# Designing a minibinder for an archaeal hydrogenase maturation protease

The target is a hydrogenase maturation protease from a Candidatus Woesearchaeota archaeon.

Target sequence: MRNLYVFGNEYLEDDNFGHKVAQHLKKKFKIVTCYSPETLLDAGEKEIIILDVVKNAEKPIIIDDISKLKTNKIISLHDFDLGFFLNLMNNMGIKRKIKIIGIPAKGNIRETTRKVIGLIG

Starting binder: SEEAAREAARTRREVEALAAEVIELAEEQGNPKSVEVVRQVVEEKAPLPRIRRLLRAARRLFKRQQRKQRELEAQ

This is the structural model for those sequences.
Amino acid sequence: MRNLYVFGNEYLEDDNFGHKVAQHLKKKFKIVTCYSPETLLDAGEKEIIILDVVKNAEKPIIIDDISKLKTNKIISLHDFDLGFFLNLMNNMGIKRKIKIIGIPAKGNIRETTRKVIGLIG
Amino acid sequence: SEEAAREAARTRREVEALAAEVIELAEEQGNPKSVEVVRQVVEEKAPLPRIRRLLRAARRLFKRQQRKQRELEAQ
Repeated sequence: MRNLYVFGNEYLEDDNFGHKVAQHLKKKFKIVTCYSPETLLDAGEKEIIILDVVKNAEKPIIIDDISKLKTNKIISLHDFDLGFFLNLMNNMGIKRKIKIIGIPAKGNIRETTRKVIGLIG
Repeated sequence: SEEAAREAARTRREVEALAAEVIELAEEQGNPKSVEVVRQVVEEKAPLPRIRRLLRAARRLFKRQQRKQRELEAQ
């Protein structure tokens, strides 16, 4: 069962949609809650799959180019944290294959879940 | 308020000290690209407590790399 690294605070109403979606993914993925990007340093798998809320998305998207996180703007608190941290890791030669599934901050949970599964592959 | 202003000033000083520490670590590790990344985050319009949190995470990352490098050199 592959790990799904989920950012956000499940106890905050305005920051919990990723975890709400993740609850519907437990049958397919081992959900790893990330309160900080340092959790990714402990990942041992070749490809790290991340679920995070992005401000400017109307539907789920794949973000597979870390430079887009750095250059686009502060999209959300977690997106800024991820881009900064992953950029530092890359500069240090700590390279991981990263797939980020960005989702809107709210929406239909079941519809979003289906799209996320399709994007992960 | 004056209390909020004093707290912001304390946080700004902490951010500046953290940034200097992280930059020193990055320079010691021969990583000028990371020096630039740290400088950019200090210039962000994000709240100071968020910037502080990011710099603390960066410090932990660089210290972890420093320990790993020292262990390799000891082999």

Every structure and outcome here is a computer prediction, and none is a laboratory measurement.

## Along the binder's third helix

Problem: Binder A57 only grazes target E38 and F85. Is the mutant with A to G at position 57 predicted to bind more strongly?

Solution: No, it is predicted to bind about as well, so the starting design remains the incumbent, the best so far. Glycine grazes the same residues, suggesting that the methyl group contributes little here.

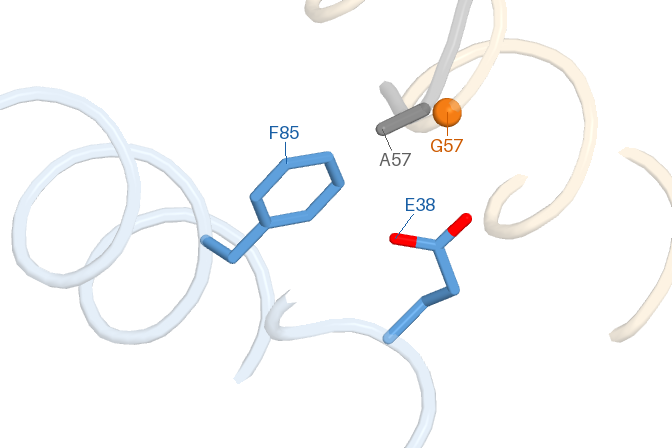
A to G at position 57 beside target E38 and F85, with the old side chain gray, the new one orange and target residues blue. The close-ups each come from a single predicted structure, whose polar contacts are dashed; some don't hold up in repeat predictions, and the text doesn't count them.

Problem: Binder L61 rests on target L41, F85, L88 and M92, while binder R64 grips target L41 and pairs with D42. Would you expect A to S at position 57, L to Y at 61 and R to V at 64 to destabilise the complex?

Solution: Yes, it is likely destabilised severely, and no reliable binding arrangement emerges. Tyrosine may crowd the hydrophobic patch, and valine cannot form a salt bridge, but the effects cannot be separated.

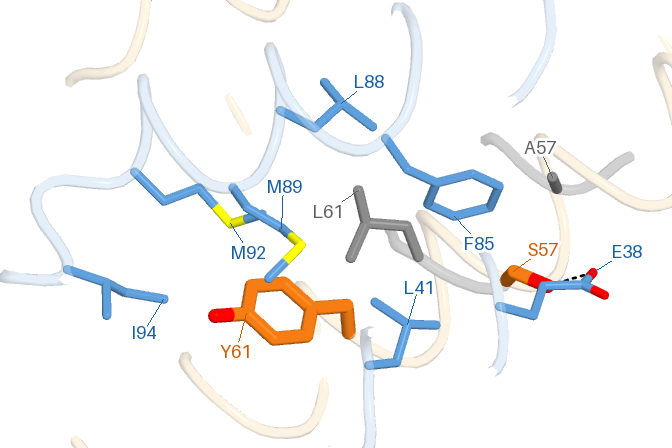
L to Y at position 61 and A to S at 57, with target E38, L41, F85, L88 and M92.

Problem: Binder L54 lies against target F80, D81 and F84. How does L to Y at position 54 look for predicted binding?

Solution: Poor; predicted binding deteriorates. Tyrosine keeps D81 and F84 but loses F80, so a flat ring probably fits here less well than branched leucine.

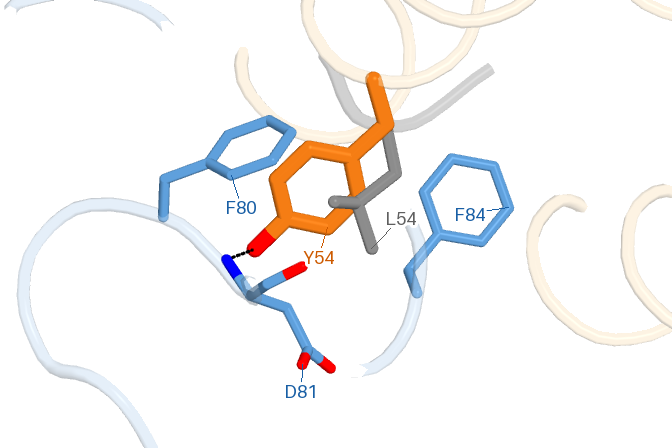
L to Y at position 54, with target F80, D81 and F84.

## Around target L88 and N91

Problem: Binder K33 brushes target N91, V37 meets target F84 and L88, and L61 occupies its hydrophobic patch. What happens to modelled binding with K to Y at position 33, V to L at 37 and L to R at 61?

Solution: It gets much weaker. Y33 still only brushes N91 and L37 adds target N87, but R61 loses L88. A charge among nonpolar side chains is a plausible cause, though this change is not isolated.

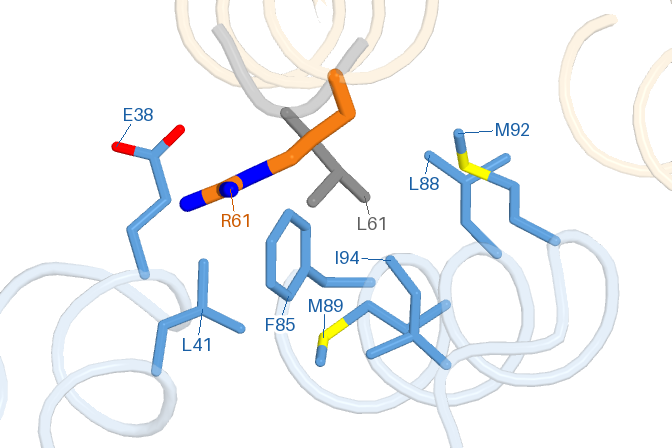
L to R at position 61, with target L41, F85, L88 and M92.

Problem: Binder K33 has only that faint contact with target N91. Is the mutant with K to E at position 33 predicted to be a stronger binder?

Solution: Yes, stronger in the prediction, and it becomes the incumbent. Glutamate settles against N91. No new salt bridge appears, so the contacts only partly explain the gain.

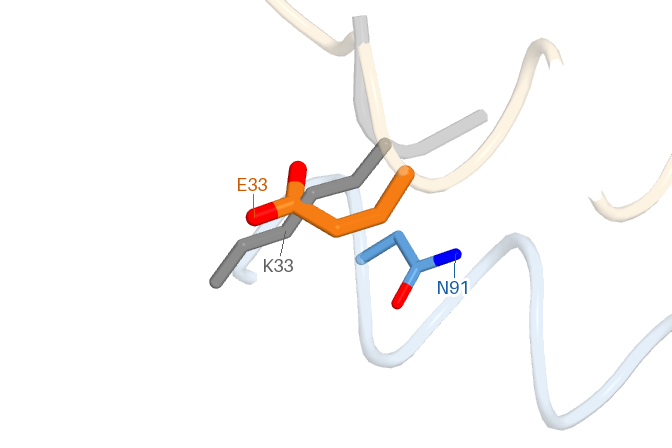
K to E at position 33, with target N91.

Problem: Binder A58 touches target F84, F62 touches target L88 and M92, and Q65 touches target M92 and I94. Would you expect A to R at position 58, F to V at 62 and Q to L at 65 to destabilise the complex?

Solution: Yes, it is likely destabilised. The binder adopts a different pose: R58 pairs with target D81, V62 meets F84 and L88, and L65 enters the patch around F85. These attractive contacts apparently do not compensate for the rearrangement, and no single change can be blamed.

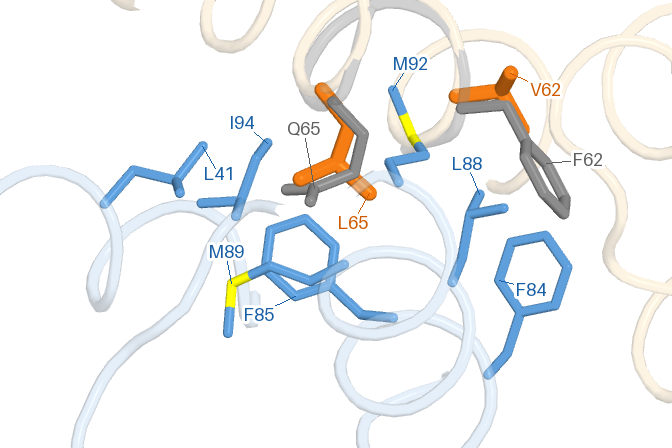
Q to L at position 65 and F to V at 62 near target F84, L88 and M92, with the old binder overlaid on the new pose.

Problem: Binder Q65 lies across target M92 and I94. How does Q to Y at position 65 look for predicted binding?

Solution: Very poor; predicted binding deteriorates sharply. Tyrosine retains M92 but loses I94. Its rigid ring may suit this edge badly, although that loss hardly explains so large a drop.

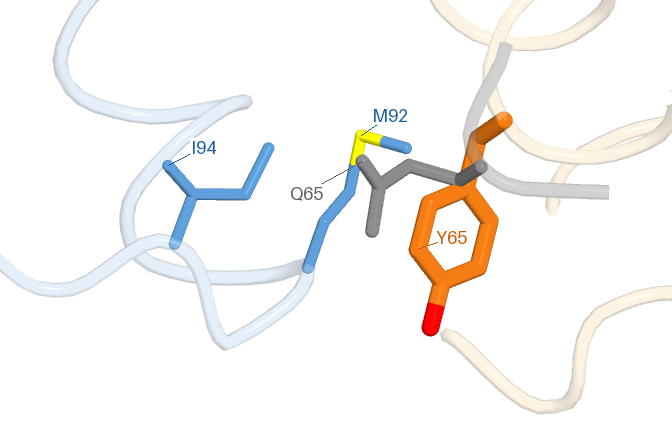
Q to Y at position 65, with target M92 and I94.

## The first two helices and target F84

Problem: Binder V22, in the first helix, has no consistent target contact. What happens to modelled binding with V to L at position 22?

Solution: Nothing really; it is roughly unchanged, and the incumbent stays. Leucine also falls short of the target, which probably explains the indifference, though binder E33 slips off target N91.

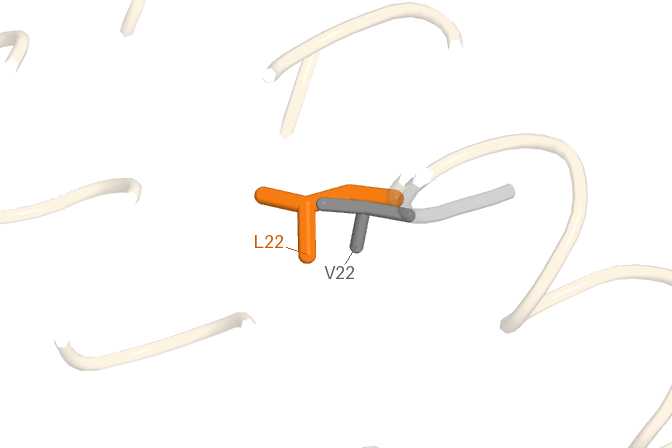
V to L at position 22, with no target residue near enough to show.

Problem: Binder V37, in the second helix, sits against target F84 and L88. Is the mutant with V to R at position 37 predicted to bind more strongly?

Solution: No, it is predicted to be weaker. Arginine keeps F84 but loses L88, while binder V41 and E44 lose target F80. With these neighbours, the long side chain seems to disturb the helix's seating.

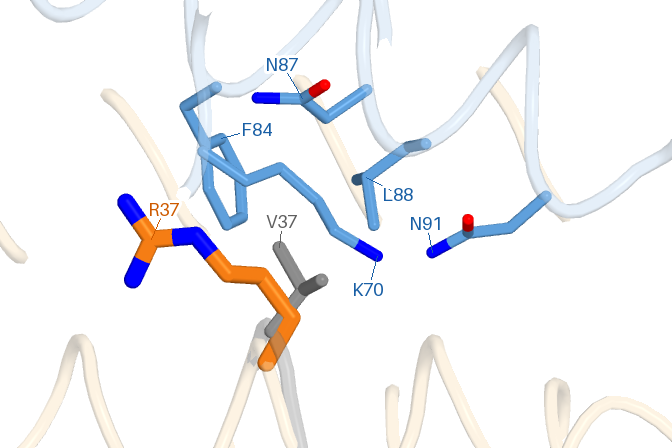
V to R at position 37, with target F84, N87 and L88.

Problem: Binder V22 is out of reach, V37 touches target F84 and L88, and V41 touches target F80 and F84. Would you expect V to L at position 22, V to R at 37 and V to A at 41 to destabilise the complex?

Solution: No, it is likely stabilised, and this mutant becomes the incumbent. L22 now reaches F84, R37 lies against target G83, and A41 keeps F80. Since L22 alone is neutral and R37 alone unfavourable, context matters. The smaller alanine may allow repacking, but it is never tested alone.

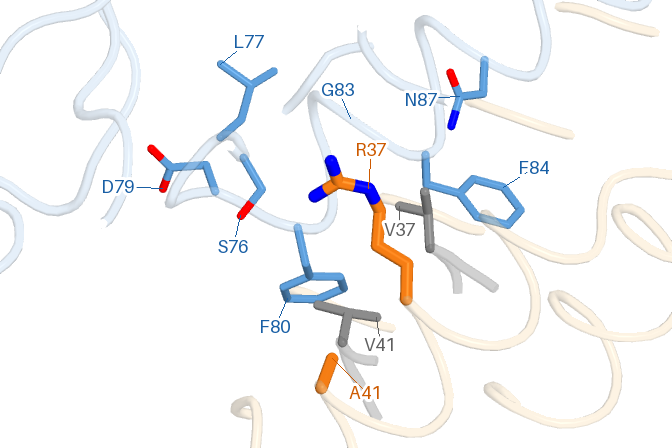
V to R at position 37 and V to A at 41 near target F80, G83 and F84, with the old binder overlaid on the new pose.

## Target D79, D81 and E38

Problem: Binder R50 forms salt bridges with target D79 and D81 and leans on F80. How does R to E at position 50 look for predicted binding?

Solution: Very poor; predicted binding deteriorates greatly, with no dependable pose. Reversing the charge probably turns attraction to the aspartates into repulsion.

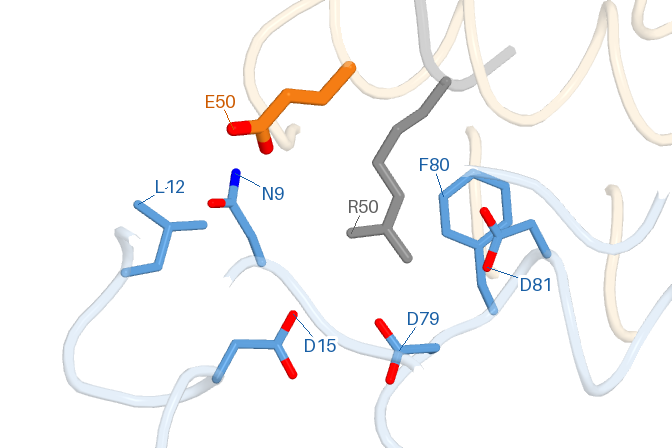
R to E at position 50, overlaid on the incumbent's pose near target D79, F80 and D81.

Problem: Binder V38 touches target F84, A57 now nestles against target P37, E38 and F85, and F62 covers target L88 and M92. What happens to modelled binding with V to L at position 38, A to R at 57 and F to H at 62?

Solution: It gets far weaker, and the binder cannot be placed with confidence. Arginine may overfill alanine's space and histidine may be too polar, but any of the changes could be responsible.

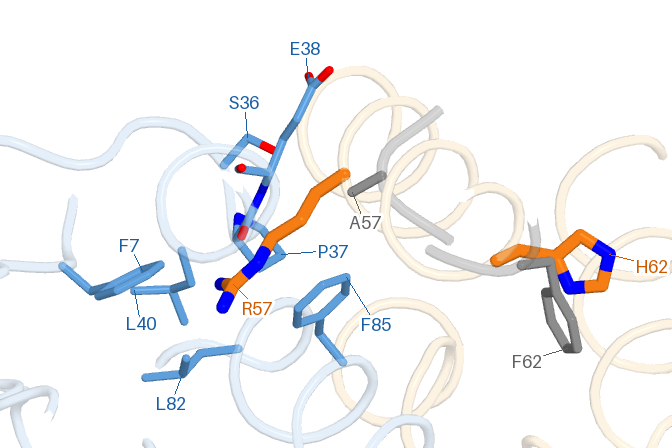
A to R at position 57 and F to H at 62, overlaid on the incumbent's pose with target P37, E38 and F85.

## Facing the target helix from F84 to M92

Problem: Binder N31, in the loop between the first two helices, touches target N91. Is the mutant with N to L at position 31 predicted to be a stronger binder?

Solution: No, it is predicted to be much weaker, and its placement is uncertain. Asparagine's amide may support the turn and suit the polar surface opposite in ways leucine cannot.

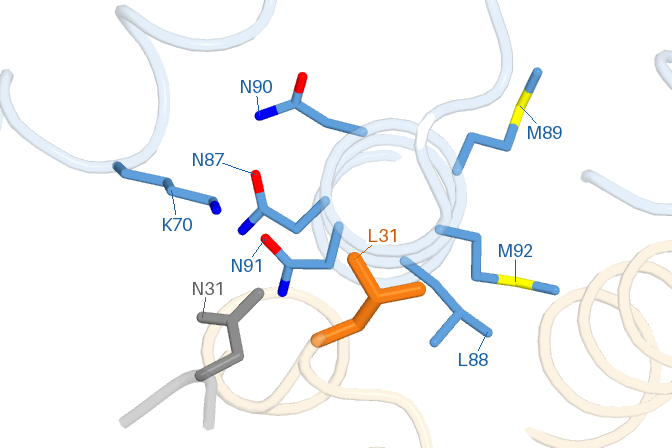
N to L at position 31, overlaid on the incumbent's pose near target N87 and N91.

Problem: Binder S34 touches target F84. Would you expect S to N at position 34 to destabilise the complex?

Solution: No, it is likely stabilised, and this mutant becomes the incumbent. N34 hydrogen-bonds to target N87 and the backbone of F84, probably thanks to its longer reach. Binder N31 also bonds to N87, and the backbone of binder Q29 to target N91.

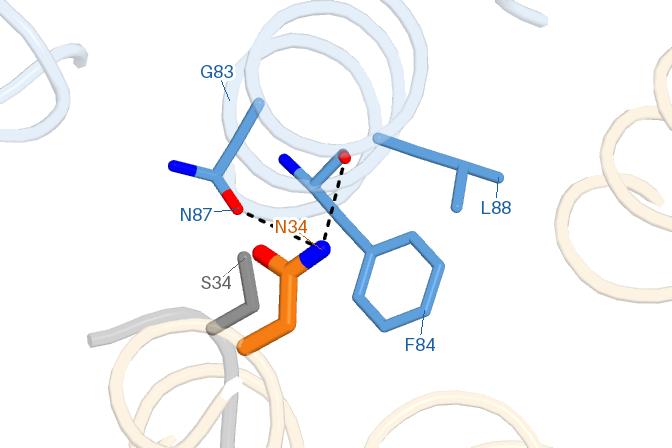
S to N at position 34, with target F84 and N87.

Problem: Binder Q29 has that backbone bond, R53 touches target S36, and L61 contacts target L41, F85, L88, M89, M92 and I94. How do Q to V at position 29, R to S at 53 and L to Y at 61 look for predicted binding?

Solution: Very poor; predicted binding deteriorates sharply, leaving no credible arrangement. Every mutant replacing L61 fares badly, which suggests a close fit for leucine, but each carries other changes too.

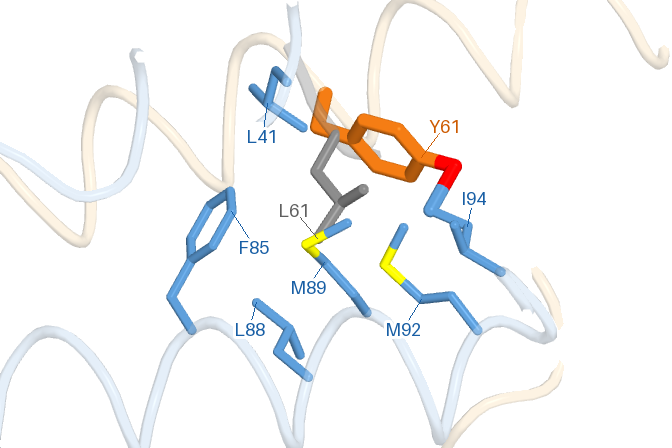
L to Y at position 61, with target L41, F85, L88, M89, M92 and I94.

Problem: Binder N31 now hydrogen-bonds to target N87. What happens to modelled binding with N to L at position 31 in this setting?

Solution: It gets much weaker again. Leucine touches target N91 and M92 but cannot bond to N87. Binder Q29 loses its backbone bond, and binder L22 leaves target F84. The loop appears to need its amide more than extra hydrophobic contact.

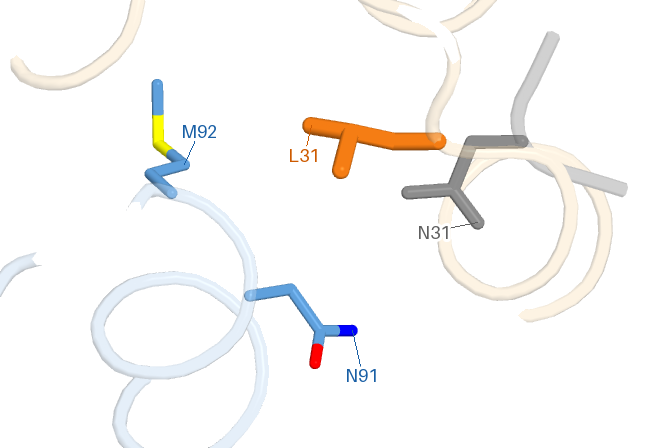
N to L at position 31 near target N91 and M92, with the old binder overlaid on the new pose.

Problem: Binder A58 skims target F84, F85 and L88. Is the mutant with A to V at position 58 predicted to bind more strongly?

Solution: No, it is predicted to bind about as well, and the incumbent stays. Valine presses on F84 and L88, but binder L61 loses target M89, perhaps offsetting the gain.

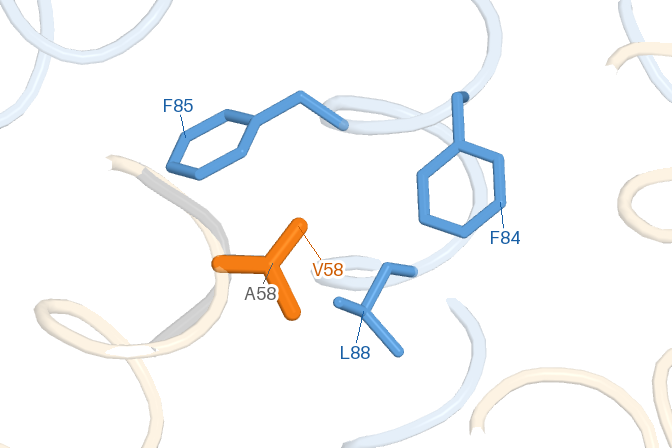
A to V at position 58, with target F84, F85 and L88.

## What the target wants

The best design carries V to L at position 22, K to E at 33, S to N at 34, V to R at 37 and V to A at 41. Its modelled interface is confident, and its predicted binding is far better than the start's.

Final binder: SEEAAREAARTRREVEALAAELIELAEEQGNPENVERVRQAVEEKAPLPRIRRLLRAARRLFKRQQRKQRELEAQ

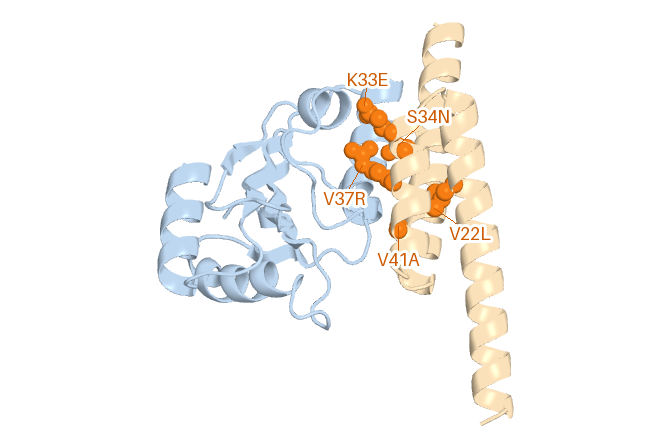
The final complex, with the target pale blue, the binder pale orange and side chains that differ from the start as orange spheres.

The predictions favor a hydrophobic centre, with binder L54 against target F80 and F84, and binder L61 and F62 over target L88 and M92. Binder L22, R37 and A41 are favored as a set. Around this centre, they favor a positive side chain at binder position 50 facing target D79 and D81, asparagines at 31 and 34 bonding to target N87, and glutamate at 33. Binder R56 and R60 also pair with target E38, though neither is varied.

The predictions disfavor a negative charge at binder position 50, leucine at 31, and tyrosine at 54 or 65. With less certainty, they argue against replacing L61 or enlarging A57. Small nonpolar residues suffice at 58, where extra contact brings no predicted gain.